The binder covers a patch of a DUF1937 family protein from Paracoccaceae made up of an exposed strand, the face of a neighbouring helix, the loops around them and part of the N-terminal helix. The binder itself is a miniprotein of 86 residues. All structures and binding effects here are model predictions, not experimental findings.

Target sequence: PERVAKHAAGLVYVSAPYLEKVQIRGAWRFERSVGCSTEASRERLRLAACGVTTVCPAVDMAEMAHARAALHREDEAPDPLDAAYWRAWSNPLLSAARLIAVPAIPGWDSCALVWRDLRFALTYNLPVHVYGGLE

Starting binder sequence: MAYTRERAESYLRLLRLGPRRGEIVTEVDLEKDTVYVYLIDENRAVAVRFSDVEGLPPDAELPIDEDAEDEAKRAFRESGRIEFPD

A model of the two together, with the target as the first chain:
Amino acid sequence: PERVAKHAAGLVYVSAPYLEKVQIRGAWRFERSVGCSTEASRERLRLAACGVTTVCPAVDMAEMAHARAALHREDEAPDPLDAAYWRAWSNPLLSAARLIAVPAIPGWDSCALVWRDLRFALTYNLPVHVYGGLE
Amino acid sequence: MAYTRERAESYLRLLRLGPRRGEIVTEVDLEKDTVYVYLIDENRAVAVRFSDVEGLPPDAELPIDEDAEDEAKRAFRESGRIEFPD
């Protein structure tokens, strides 16, 4: 994380897994969503401690899903598992990023939204910093 | 700058070096069909050619160009993204 802080000359986009981890048999699970948000937030805190400003769509998606569950039962809010919606919602954040940080949270390399972020980085030569513990 | 699904999958496979080799940072040069990788824990810069990765099985070892360290360091220096210690 310290080396990200040395080289982050702008907005850092944290790419963390969500959709695949927050469901059981296609059903969205609140407690799993809290877990995913917590895992991603811990990594964001580590970066913040080094002076790095981040955005993390997984955290924002989780918070909006939690608000949907708590405050409204109407279909006006997007389905927490609607991948196409979340891809479109996060596009401006991804486009503004100067670096993509990928903490090696379990499931990072099998998550469709993380894969989308990495394809973007490949296409536009956006630096990717992959870090975290080994298993 | 066009890519294929196979090339994108090869890029993802390359990124899995991070959990195995420590932290990594990438620099992509599509004109040279090359990804430069800084292996932070090893303090080394290496190159991986897409032509060498395409078609490999998912569990194959990545062919790292051990002789391209100077090229890789130049790429990172020119981008200004990594400062190598003196």

At the start, the binder's first helix lays Ala8, Tyr11, Leu12 and Leu15 against a hydrophobic surface that includes the target's Trp115, Leu118 and Leu122. Its first strand pairs with the target's strand at Val128 and Val130. Each mutant is compared with the reference, the best design so far, which is initially this starting binder.

Computed against the reference, R20L+F50Y is strongly negative for binding. The binder's Arg20, in the first helix, has no steady target contact, while its loop residue Phe50 rests on the target's Leu122. The mutant cannot be placed reliably on the target. A hydroxyl may be unwelcome beside that leucine, but the two swaps cannot be separated.

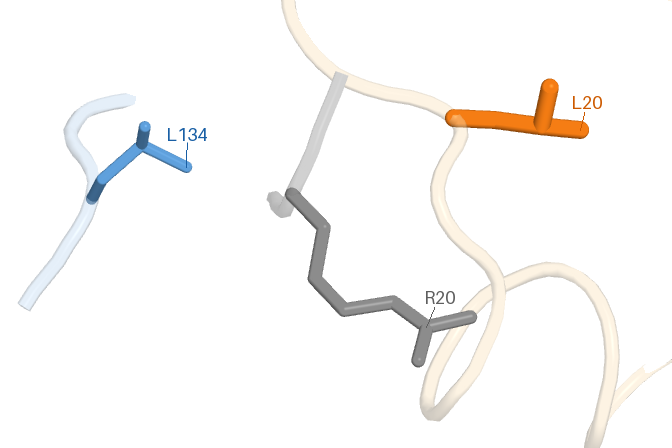
R20L near the target's Leu134, with the mutant laid onto the reference's pose, the old side chain gray, the new one orange and target residues blue. Throughout, dashed lines are the polar contacts of just the one model drawn; the text counts only contacts that most of the models share.

With T26L, the model suggests, the binder may well bind far less avidly. Thr26, in the binder's first strand, pairs backbone to backbone with the target's Val128, and its hydroxyl also bonds to that residue's backbone. With leucine, no dependable pose emerges. This site probably suits a small polar side chain better than a larger hydrophobic one.

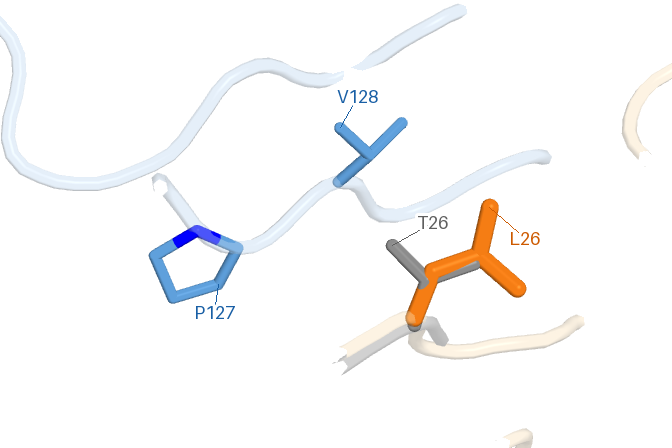
T26L beside the target's Pro127 and Val128.

With Y11L+I82F, the binder is expected to bind much less tightly. In the reference, Tyr11 leans on the target's Leu122 and the loop residue Ile82 on its His7. One swap removes an aromatic ring and the other adds one. The resulting pose is uncertain, so neither can be singled out.

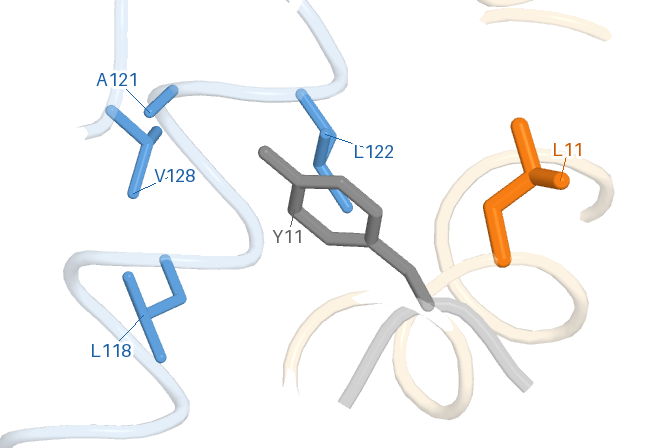
Y11L among the target's Leu118, Ala121, Leu122 and Val128.

Consider L12I. Relative to the reference, predicted affinity is neither raised nor lowered appreciably. Isoleucine keeps the leucine's contact with the target's Trp115 and also reaches Leu118, while the binder's Leu15 loses touch with Val128. Either aliphatic shape apparently serves against the tryptophan, and the reference stays as it is.

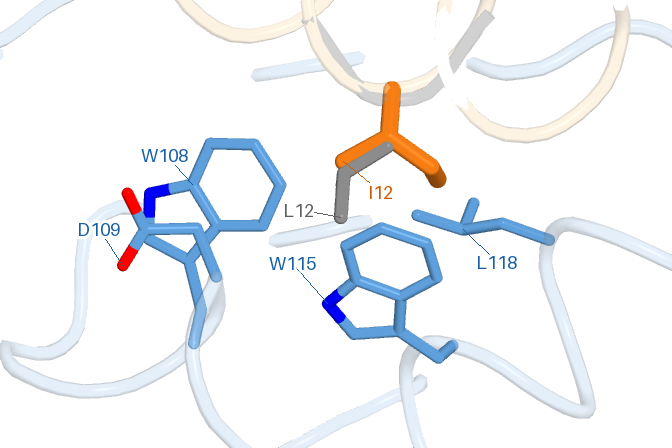
L12I with the target's Trp108, Asp109, Trp115 and Leu118.

For the Y11L+V28A mutant, predicted affinity declines steeply. The binder's Tyr11 and its strand residue Val28 both touch the target's Leu122, and the Val28 backbone hydrogen-bonds to Asn125. The model finds no convincing placement once both side chains shrink, plausibly because too little is left to cover Leu122.

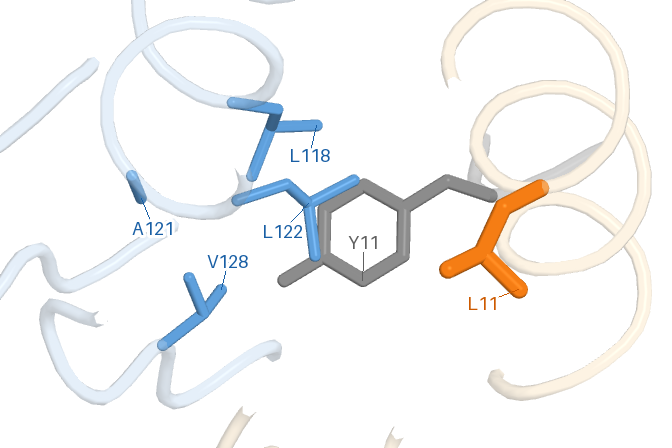
Y11L facing the target's Leu118, Leu122 and Val128.

Computed against the reference, Y11D+L12Y is heavily negative for binding. These adjacent helix positions normally meet the target's Leu122 and Trp115, and the mutant has no trustworthy pose. A carboxylate is costly to bury against leucine, and tyrosine may crowd the tryptophan; either could be responsible.

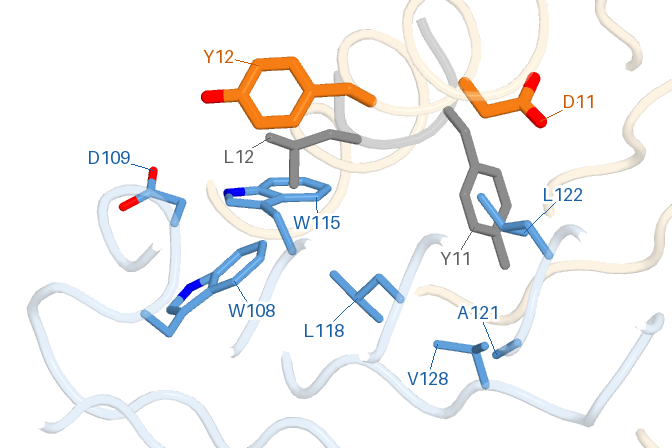
L12Y and Y11D near the target's Trp115, Leu118 and Leu122.

With R16D, the binder may well bind less avidly, according to the model. Arg16, in the first helix, lies against the target's Trp108 and forms a salt bridge with Asp109. The mutant's placement is uncertain, but the likely explanation is simple: aspartate replaces an attraction with a repulsion between like charges.

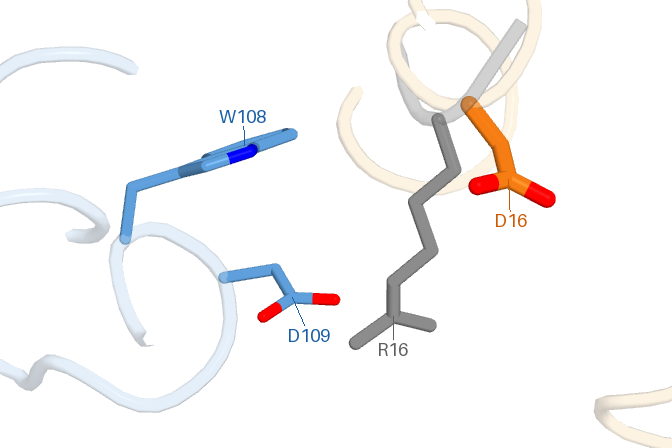
R16D beside the target's Trp108 and Asp109.

With E27T+A45V, the binder is expected to bind more tightly. Threonine at position 27 keeps the glutamate's hydrogen bond to the target's Asn125, and position 45, in the third strand, makes no steady target contact before or after. Elsewhere, the binder's Leu12 gains Leu118 while its Leu15 loses Val128 and Val130. The contacts do not explain the gain, although both new residues are β-branched and may steady their strands. This mutant becomes the reference.

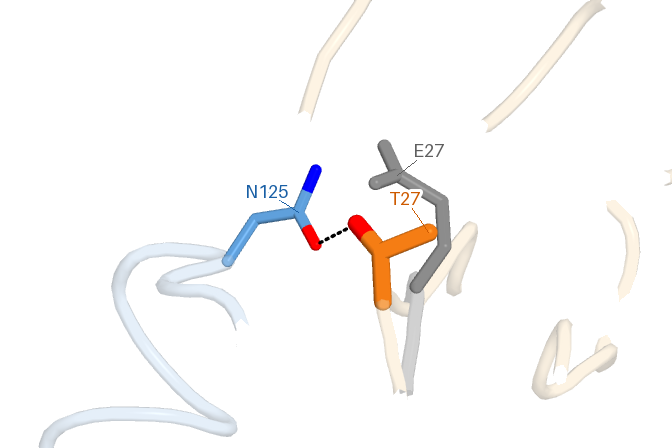
E27T next to the target's Asn125.

Consider P19A. Relative to the reference, predicted affinity is raised. The binder's Pro19, late in the first helix, touches the target's Val130, whereas alanine makes a backbone-to-backbone hydrogen bond with Gly133. Proline lacks an amide hydrogen and restricts the chain, so removing it plausibly permits this bond. The binder's Ala8 and Glu9 also pick up contact with Trp115. The swap is carried forward.

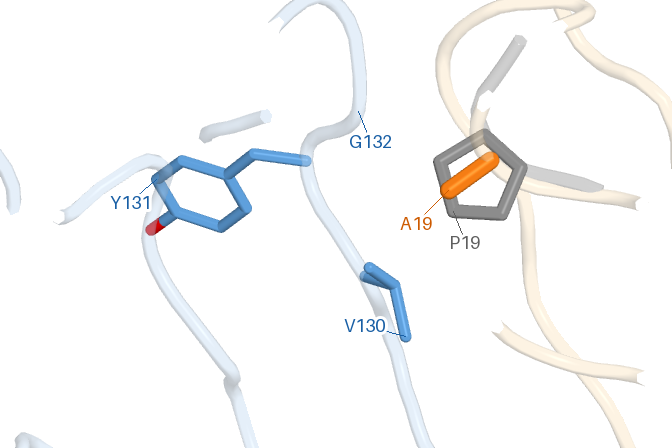
P19A near the target's Val130, Tyr131 and Gly132.

For the Y11K+I82M mutant, predicted affinity falls sharply. The binder's Tyr11 still covers the target's Leu122 in the reference, while Ile82 only grazes Val4. No reliable complex is found. Lysine seems a poor substitute for a ring on a hydrophobic surface, though methionine may contribute to the loss.

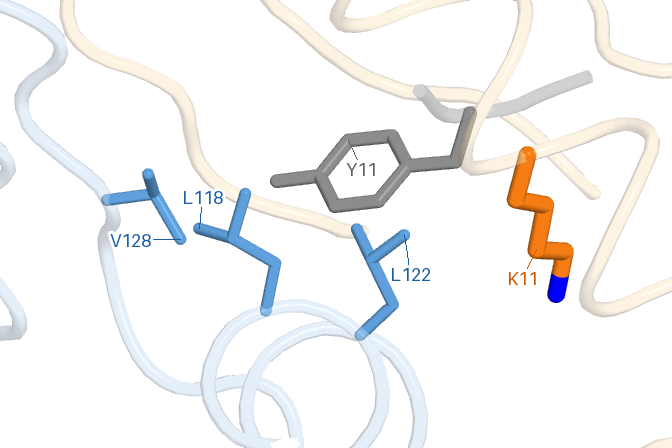
Y11K with the target's Leu118, Leu122 and Val128.

Computed against the reference, E23F+V25Y+Y38D is strongly negative for binding. At the binder's loop position 23, phenylalanine still touches the target's His129 and Tyr131 but loses Pro1 and the glutamate's hydrogen bond to His129. Tyrosine at 25 leaves the valine's partners, Val4 and His129, for His7, Leu99 and Pro127. Aspartate at 38, in the second strand, gives up the tyrosine's hydrogen bond to Arg3. The added aromatic surface apparently fails to repay these losses.

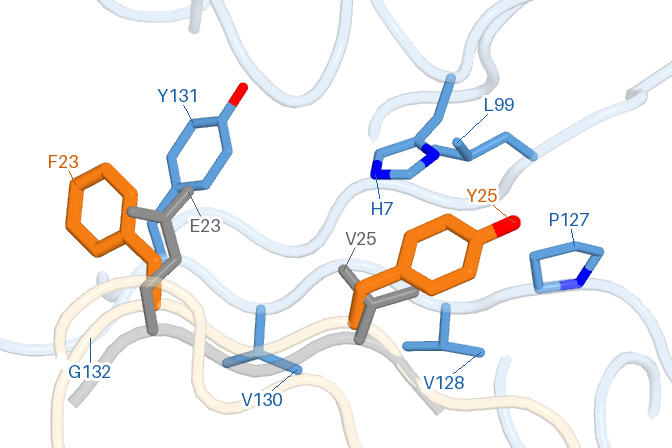
E23F and V25Y among target residues including His7, Leu99, Pro127 and Tyr131.

With A2S, the model suggests, the binder may well bind just as before. Neither alanine nor serine at this N-terminal position holds a steady target contact, so a small polar change has little to act on. The reference is unchanged.

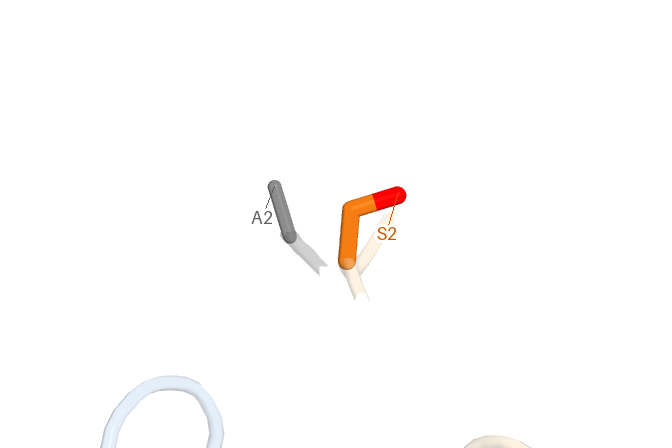
A2S, with no target residue close enough to be drawn.

With L30V+I40T, the binder is expected to bind far less tightly. Its loop position 30 only brushes the target's Leu122 with either side chain. Ile40 lightly touches Arg3, Val4 and His129, whereas threonine rests against Arg3 and hydrogen-bonds to it. The contacts do not account for the drop; the smaller side chains might weaken the binder's own packing. A new hydrogen bond is no guarantee of improvement.

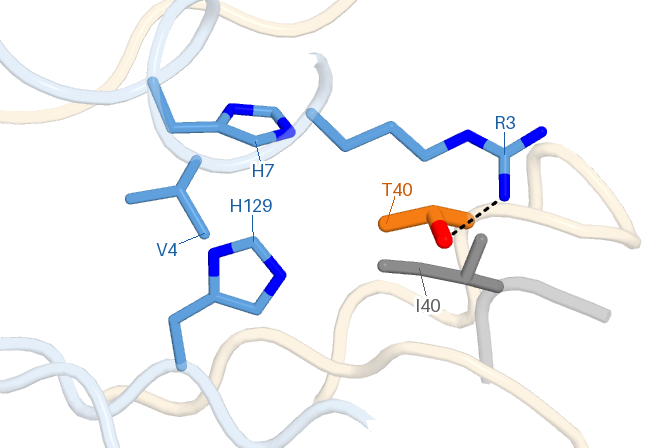
I40T near the target's Arg3, Val4, His7 and His129.

Consider A2S+R7Q+T27L. Relative to the reference, predicted affinity is raised. The binder's Ser2 again makes no steady contact, and Gln7 gives up the arginine's faint touch on the target's Leu122. Leucine at 27 trades the hydrogen bond to Asn125 for contact with Pro127, whose nonpolar ring suits it. Since A2S alone has little effect, the gain probably comes from one or both of the other swaps. All three enter the reference.

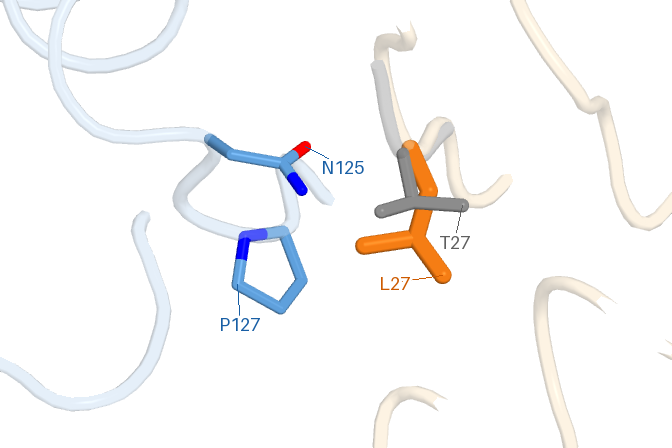
T27L beside the target's Asn125 and Pro127.

For the L15F+V25S mutant, predicted affinity declines greatly. Phenylalanine at 15 keeps the leucine's contacts with the target's Trp108 and Leu118 and adds Val128 and Val130. Serine at 25 keeps His129 but loses Val4, and the binder's Ala8 comes away from Trp115. The ring may displace the helix, or serine may leave a hydrophobic spot poorly covered.

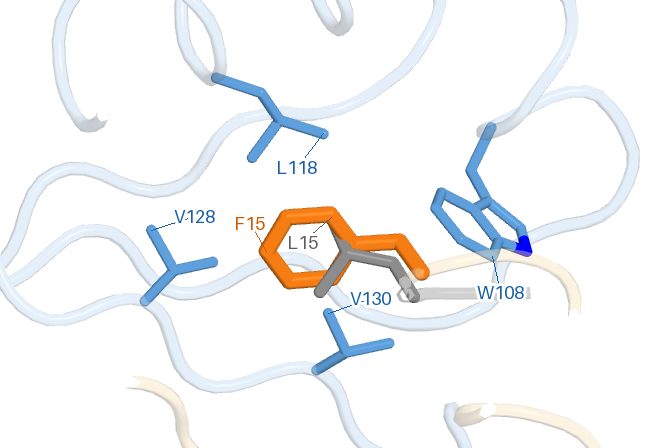
L15F among the target's Trp108, Leu118, Val128 and Val130.

Computed against the reference, A8M+Y11L is severely negative for binding. Where the binder's Ala8 touches only the target's Trp115, methionine also reaches Leu118, Arg119 and Leu122. Leucine at 11 still meets Leu122, so the contacts alone do not explain the loss. Every mutant lacking Tyr11 so far fares much worse, which suggests that the ring matters, although it is never swapped alone.

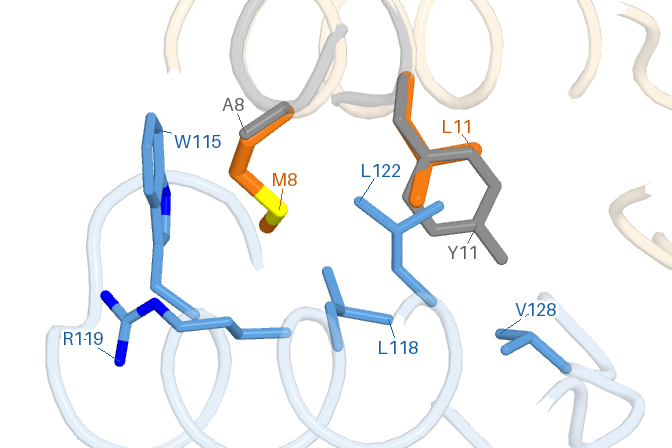
A8M and Y11L against the target's Trp115, Leu118, Arg119, Leu122 and Val128.

With Y3R, the binder may well bind less avidly, the model indicates. Tyr3, in the binder's N-terminal loop, lies against the target's Arg119 and Leu122, whereas arginine holds no steady contact. A ring can cover both side chains, while a positive charge is probably repelled by Arg119.

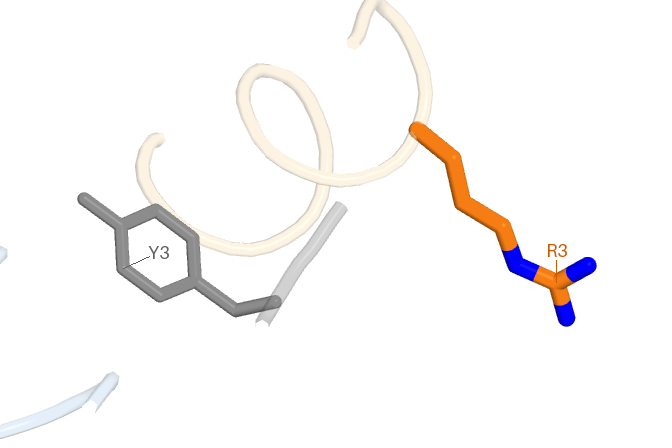
Y3R, with the reference binder laid onto the mutant's pose and no target residue close enough to be drawn.

With T26I+I40A, the binder is expected to bind much less tightly. Isoleucine at 26 preserves the backbone pairing with the target's Val128. Alanine at 40 touches Arg3 instead of Val4, and the binder's Tyr38 loses its hydrogen bond to Arg3. The result echoes both T26L and the mutant carrying I40T, so either swap could be costly.

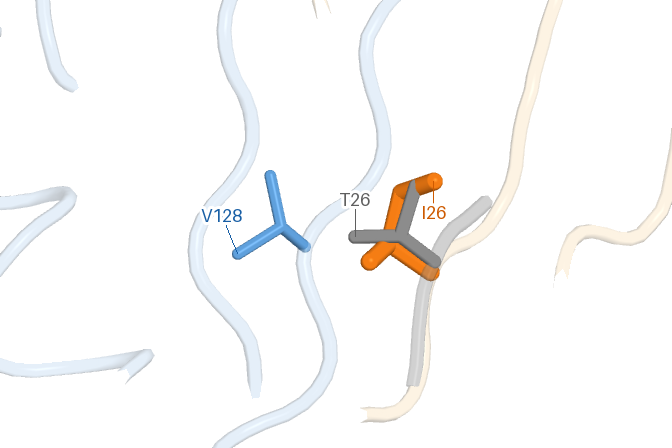
T26I beside the target's Val128.

Consider M1Q+L15W+I24H. Relative to the reference, predicted affinity is greatly lowered. The binder's first residue only skims the target's Thr123 in either form. Histidine at 24 retains the isoleucine's backbone bond and contact with Val130, but is more polar. Tryptophan at 15 adds Val102, Val128 and Val130 to the leucine's contacts, while the binder's Ala8 loses Trp115, as it does in the mutant carrying L15F. A large ring may prop the helix away from the target, though no mutant isolates that effect.

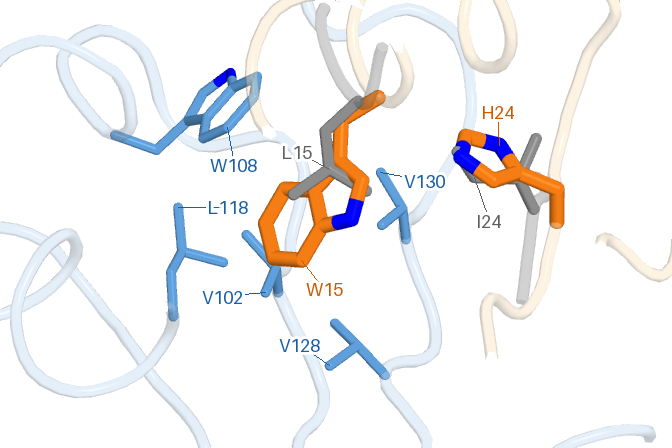
L15W and I24H with the target's Val102, Trp108, Leu118, Val128 and Val130.

The best design overall is the reference established by A2S+R7Q+T27L. It differs from the start by A2S+R7Q+P19A+E27L+A45V, has a confidently modelled interface and is predicted to bind far better.

Final binder sequence: MSYTREQAESYLRLLRLGARRGEIVTLVDLEKDTVYVYLIDENRVVAVRFSDVEGLPPDAELPIDEDAEDEAKRAFRESGRIEFPD

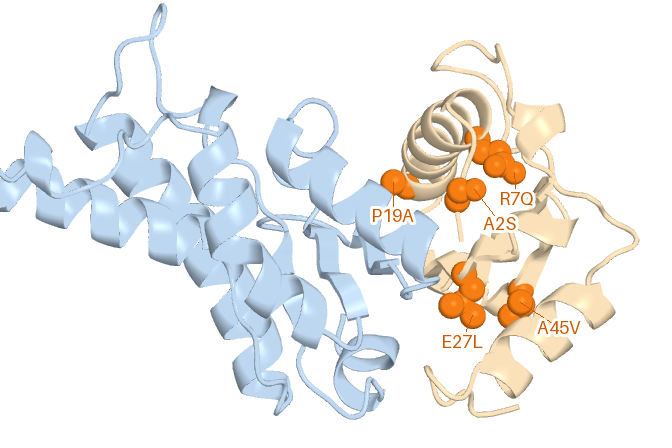
The whole final complex, with the target pale blue, the binder pale orange and side chains that differ from the start shown as orange spheres.

Against this target, the predictions favor a binder that covers the hydrophobic face around Trp115, Leu118 and Leu122 with side chains of well-matched size. On the binder, that means tyrosines at 3 and 11, alanine at 8, leucine or isoleucine at 12 and leucine at 15. Arginine at 16 complements the target's Asp109, and alanine is preferred to proline at 19.

They also favor strand pairing from the binder's Ile24 and Thr26 to the target's Val130 and Val128, supported by Val25, Leu27 and Val28. Near the target's N-terminal helix and His129, the best design retains the binder's Glu23, Tyr38 and Ile40.

The clearest things to avoid, each tested alone, are leucine at 26, an acid at 16 and arginine at 3. Replacing Tyr11, enlarging positions 8 or 15, changing Val25 and shrinking Val28 or Ile40 also look unfavorable, though that evidence comes from combined swaps. In these predictions, touching more of the target does not by itself make a better binder.